The target is the Loader and inhibitor of G40P protein, from Planococcaceae.

Target sequence: MTKQDSEAIWDIFKEIVSLIRYCFLSNEDKFEFNLKQLKEKYWFEQLLLKVPYLLPLIEEDKELRDYLTSRKNVNSLLREKDERKKFKEWLEIKSNNNF

Starting binder: QKYSRRSRRKIFRVFRLLRDFLQNGTDEEKKALKKFLKEIKKKLKAIVESDDDSDFNATADSILDELIDFLDFLSTSGNTPAILRYLIERLRSA

All structures and binding effects described here are computed, and none has been measured.

## Variant 1: F15Y, F56P, L64E

In the starting binder, F15 rests against target W10 and F13, F56 against target C23, and L64 against target I20. Replacing all three is predicted to be neutral, so the start remains the working design. Y15 keeps the same aromatic partners, E64 still reaches I20, and P56 only grazes C23. Tyrosine probably substitutes easily because it preserves the ring.

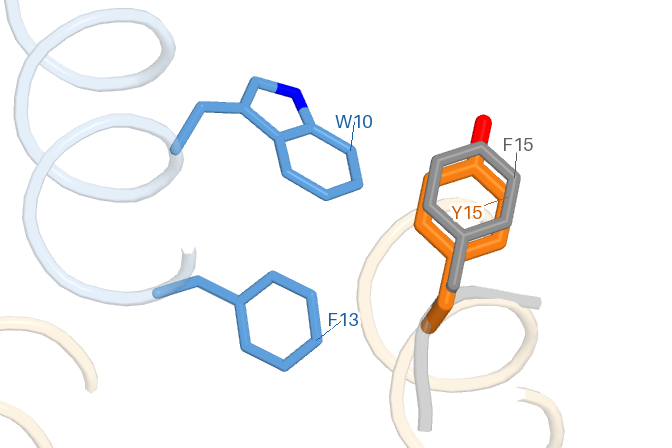
F15Y beside target W10 and F13, with the old side chain in gray, the new one in orange and target residues in blue, as in all close-ups. Dashes in these pictures mark polar contacts in a single prediction; a bond that most other predictions lack is treated as absent in the text.

## Variant 2: I11F, L37V, E49N

Binder I11 touches target V17, L37 sits among target I9, I12 and I16, and E49 contacts target K72 while hydrogen bonding to N75. This variant ranks worse. F11 adds target F13, but V37 retains only I12, and N49 keeps the hydrogen bond without touching K72. An underfilled hydrophobic patch and a lost negative charge are both plausible causes.

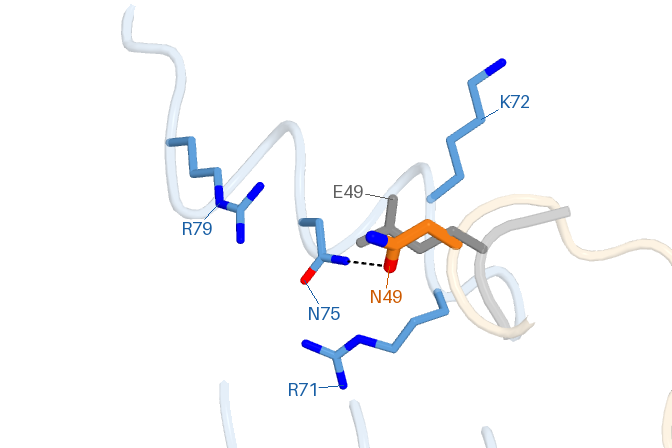
E49N with target R71, K72, N75 and R79.

## Variant 3: V14Y, K34F, L37W

V14 contacts target F13. K34 forms a salt bridge with target D5 and lies along I9 and I12, which L37 also touches, along with I16. The predicted effect is strongly negative. Y14 finds no stable partner, F34 trades the salt bridge for target A8, and W37 extends to F13. Since binder L18 and R19 also lose contacts, the large rings may be crowding the helices apart.

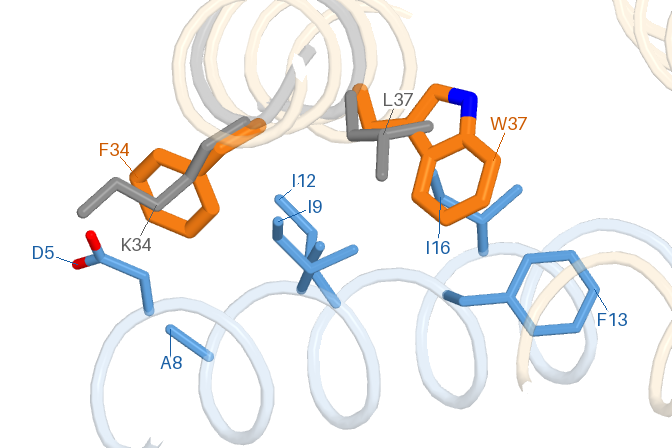
L37W and K34F with target D5, A8, I9, I12, F13 and I16.

## Variant 4: R8E, V48A, A60G

R8 has no consistent partner, V48 touches target L19, Y22 and R71, and A60 meets target C23 and F24. The variant is predicted to bind more tightly, and it becomes the working design.

E8 forms a salt bridge with target R21, while A48 keeps only Y22 and G60 leaves the interface. Nearby, binder E49 gains target R71, and D51 loses its hydrogen bonds. Pairing an acid with R21 is an appealing explanation, although the smaller side chains could also let the binder settle differently.

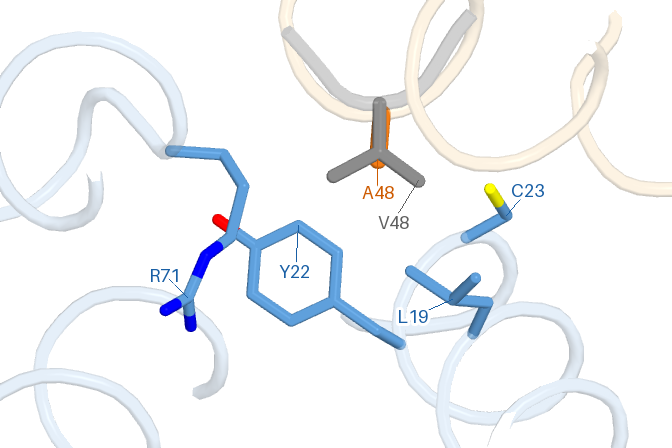
V48A with target L19, Y22, C23 and R71.

## Variant 5: E8Y, L22K, L64V

E8 now pairs with target R21, L22 covers target S6, I9 and W10, and L64 touches target I20. Together these substitutions are predicted to be deleterious. Y8 has no lasting contact, K22 holds only S6, and V64 stays on I20. The cost could come from the broken salt bridge, from putting a charge beside hydrophobic I9 and W10, or from both.

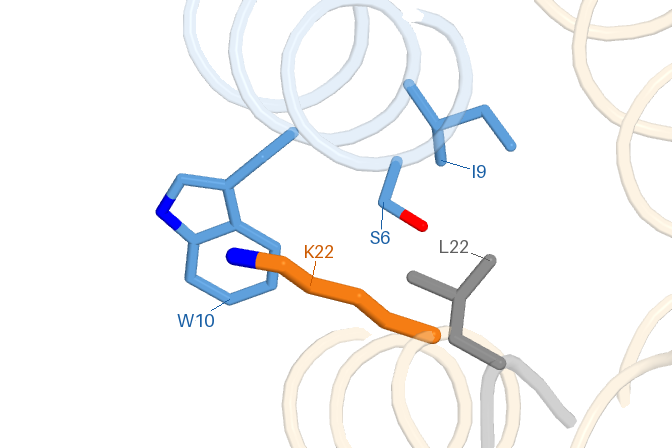
L22K with target S6, I9 and W10.

## Variant 6: Y3F, E49R

Y3, in the binder's N-terminal loop, just brushes target F24. E49 contacts target R71 and K72 and hydrogen bonds to N75. The pair ranks far worse. F3 spreads over target I20, R21 and F24, but R49 loses all steady contact. The charge reversal is the likelier cause, because arginine should be repelled by this basic patch.

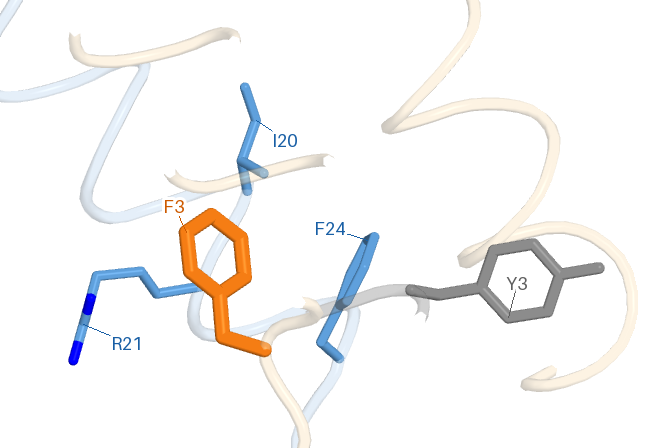
Y3F with target I20, R21 and F24, with the old binder overlaid on the new pose.

## Variant 7: D27P, L44A, N57Q

D27 hydrogen bonds to target T2, L44 spans target I16, L19 and I20, and N57 touches target F24. The ranking is essentially unchanged, and the working design stays. P27 loses the hydrogen bond, A44 keeps only L19, and Q57 remains on F24. New contacts from binder K41 to target I12 and binder I47 to target C23 may offset the lost leucine surface.

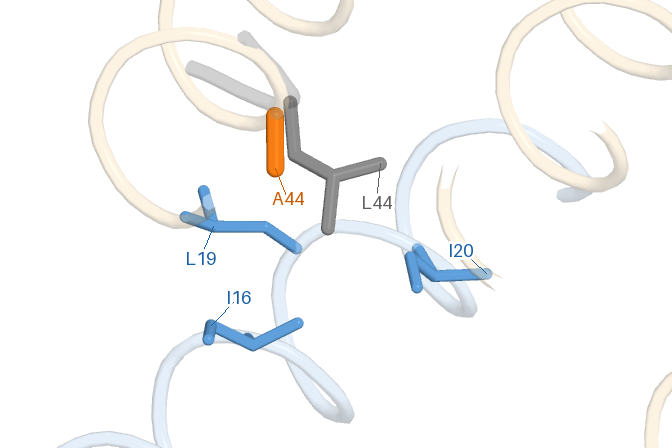
L44A with target I16, L19 and I20.

## Variant 8: I11M, E49Y

I11 lies against target V17, and E49 against target R71, K72 and N75. Predicted binding is much weaker. M11 adds target I20, while Y49 keeps R71 and the hydrogen bond to N75 but loses K72. Asparagine and tyrosine have both preserved that bond in variants that rank worse, suggesting that position 49 needs the charge itself. No variant changes it alone, however.

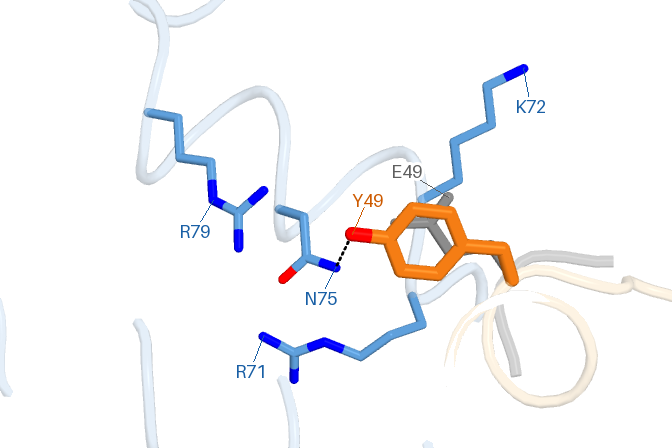
E49Y with target R71, K72, N75 and R79.

## Variant 9: E8Y, L22F

These substitutions replace the partner of target R21 and the leucine over target S6, I9 and W10. The predicted effect is negative. Y8 moves onto target F24, and F22 keeps I9 and W10 but not S6. Position 22 stays hydrophobic this time, which makes the missing salt bridge a stronger suspect, though the ring may also fit poorly.

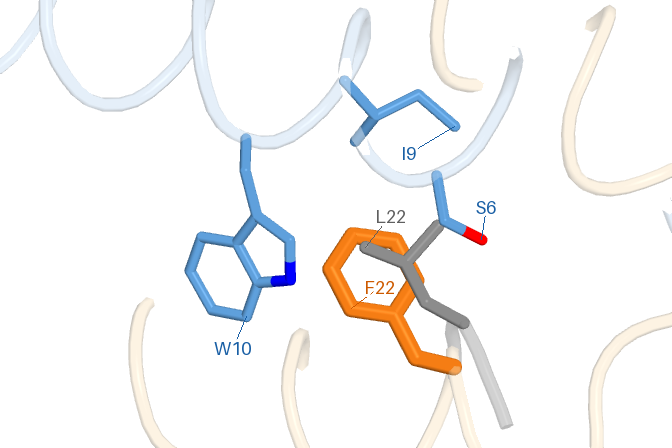
L22F with target S6, I9 and W10.

## Variant 10: L22V, K38R

L22 contacts target S6, I9 and W10, and K38 runs alongside target I12. This combination is predicted to be neutral and is not kept. V22 gives up W10 but holds S6 and I9, and R38 still meets I12. A smaller aliphatic residue seems sufficient at 22, perhaps because binder F15, L18 and R19 already cover W10.

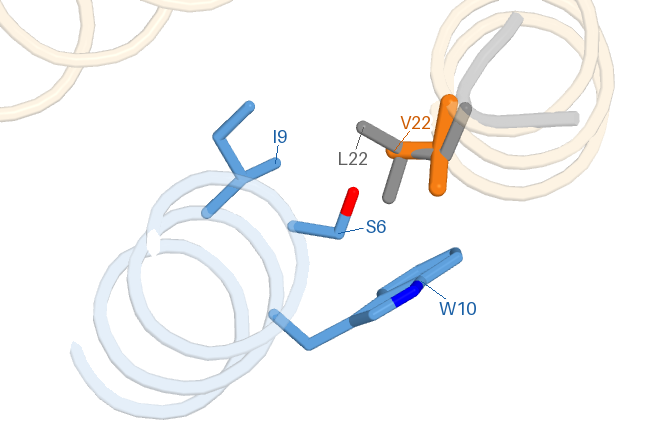
L22V with target S6, I9 and W10.

## Variant 11: L33I, L44P

Both leucines belong to the binder's second helix, with L33 touching target I9 and L44 touching target I16, L19 and I20. The result ranks worse. I33 keeps I9, P44 keeps only L19, and binder I40 loses target I16. Alanine at 44 gives up the same contacts without an evident penalty, so proline probably hurts by distorting the helix.

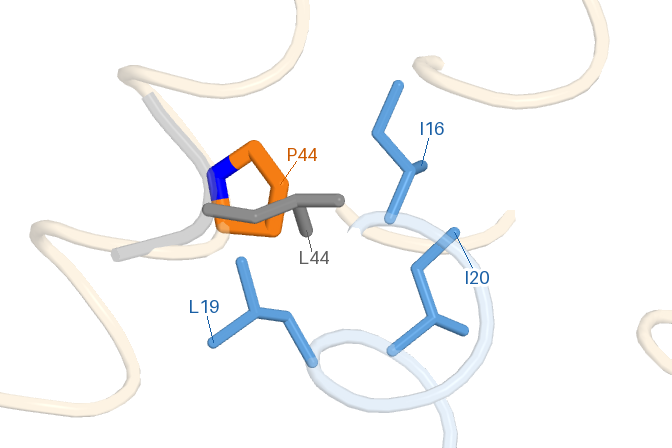
L44P with target I16, L19 and I20.

## Variant 12: E8Y, V14I, L37I

In the working design, E8 pairs with target R21, V14 touches target F13, and L37 contacts target I12 and I16. The variant is predicted to bind more weakly. Y8 only skims R21, I14 stays on F13, and I37 adds F13. Both aliphatic substitutions preserve their contacts, so suspicion again falls on the salt bridge, although isoleucine's different branching could contribute.

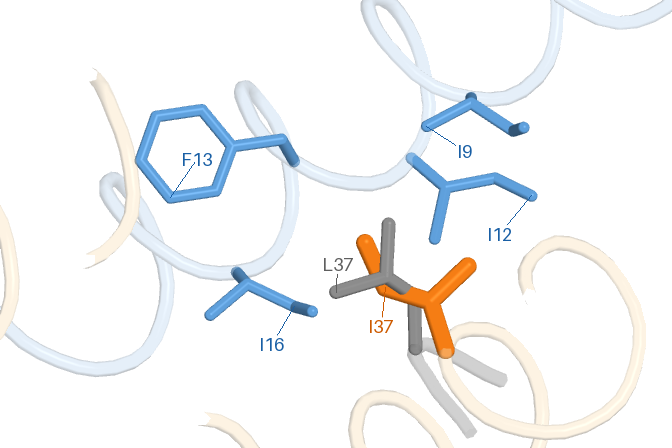
L37I with target I9, I12, F13 and I16.

## Variant 13: E8N, L64E

E8 supplies the salt bridge to target R21, and L64 leans on target I20. Changing both is predicted to be deleterious. Neither new residue holds a contact, and the pose shifts, bringing binder L67 and F70 onto I20. L64E is tolerated in variant 1, which points toward the lost acid at 8. Asparagine is small, so tyrosine's bulk is unlikely to be the whole explanation for the earlier losses.

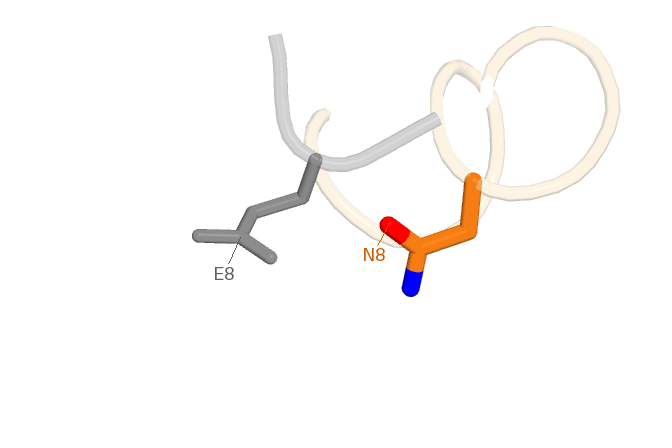
E8N, with the old binder overlaid on the new pose and no target residue near enough to draw.

## Variant 14: Y3I, S7L

Y3 makes only glancing contact with target F24, which S7 touches from the first helix. This variant ranks better and becomes the working design. I3 and L7 both sit against F24, and binder Q1 joins them. Aliphatic side chains probably bury this aromatic ring better than a small polar serine and a loosely placed tyrosine, though their separate contributions are unknown.

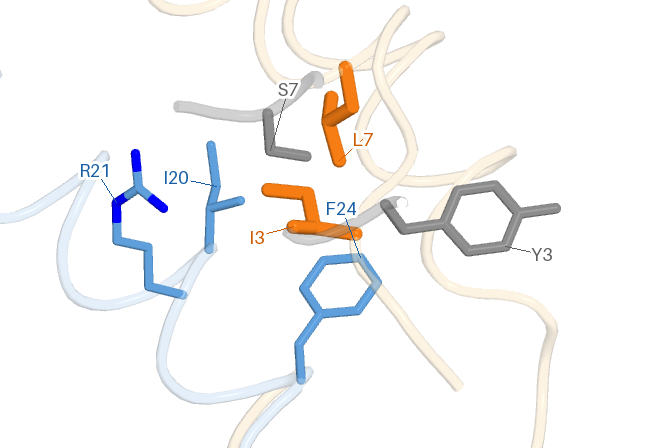
Y3I and S7L with target I20, R21 and F24.

## Variant 15: L44A, K45Q, D51E

L44 covers target I16, L19 and I20, K45 lightly touches target L19 and N75, and D51 has no regular partner. The predicted effect is negligible, leaving the working design in place. A44 again retains only L19, Q45 settles against L19 too, and E51 grazes target S70. Binder K41 picks up target I16, which may help explain why alanine is tolerated.

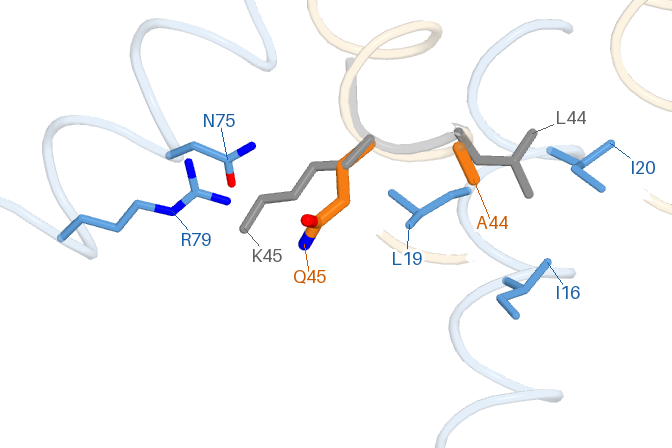
L44A and K45Q with target I16, L19, I20, N75 and R79.

## Variant 16: R19F, N24M, L37Y

R19 lies on target W10, N24 makes no steady contact, and L37 nestles among target I9, I12 and I16. The variant is predicted to bind far more weakly. F19 stays on W10, M24 remains unengaged, and Y37 adds F13, so the contacts alone do not explain the drop. The parallel with L37W suggests that a large ring fits badly at 37, even when it touches more of the target.

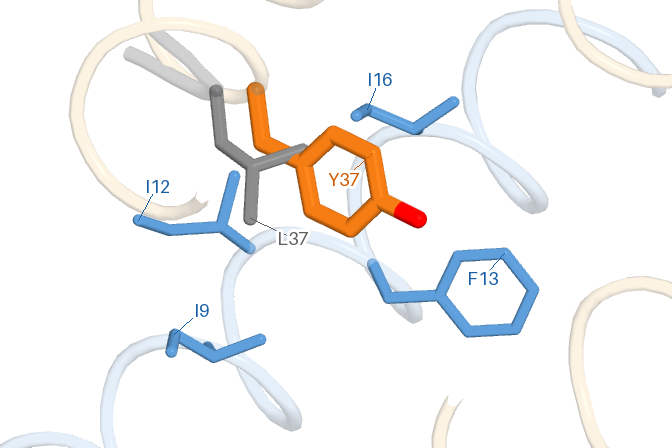
L37Y with target I9, I12, F13 and I16.

## Variant 17: V14A, F56Q, N57E

V14 touches target F13, F56 now spans target I20, C23 and F24, and N57 contacts target F24. The variant ranks about the same and is not carried forward. A14 and E57 keep their partners, while Q56 retains C23 and hydrogen bonds to target K30. As with F56P, the ring at 56 appears dispensable.

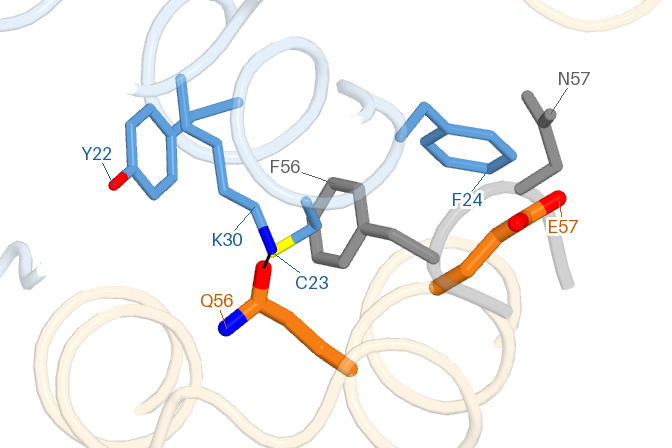
F56Q and N57E with target Y22, C23, F24 and K30, with the old binder overlaid on the new pose.

## The resulting design

The best design overall is variant 14, which adds Y3I and S7L to R8E, V48A and A60G. It ranks better than the start, and its interface is predicted with confidence.

Final binder: QKISRRLERKIFRVFRLLRDFLQNGTDEEKKALKKFLKEIKKKLKAIAESDDDSDFNATGDSILDELIDFLDFLSTSGNTPAILRYLIERLRSA

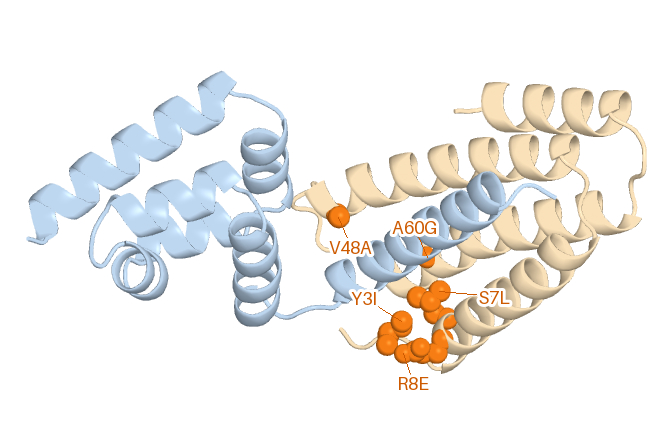
The final complex, with the target in pale blue, the binder in pale orange and side chains that differ from the start as orange spheres.

## What this target wants

The predictions favor hydrophobic coverage of the target helix from I9 to F24. Binder I11, V14, F15, L18 and L22 cover target I9, W10, F13 and V17, while L33, L37, I40 and L44 line target I9, I12, I16, L19 and I20. Aliphatic residues at binder positions 3 and 7 are favored against target F24.

Around that surface, the predictions favor glutamate at 8 for target R21 and at 49 for target R71, K72 and N75. Every variant that removes either acid ranks worse. Binder K34 and K41 add salt bridges to target D5 and E15, though their individual value is untested.

Leucine looks safest at 37, and small residues are accommodated at 14, 44, 48 and 60. The changes to avoid are large rings at 37, proline at 44 and loss of either glutamate, with each inferred from variants carrying several substitutions.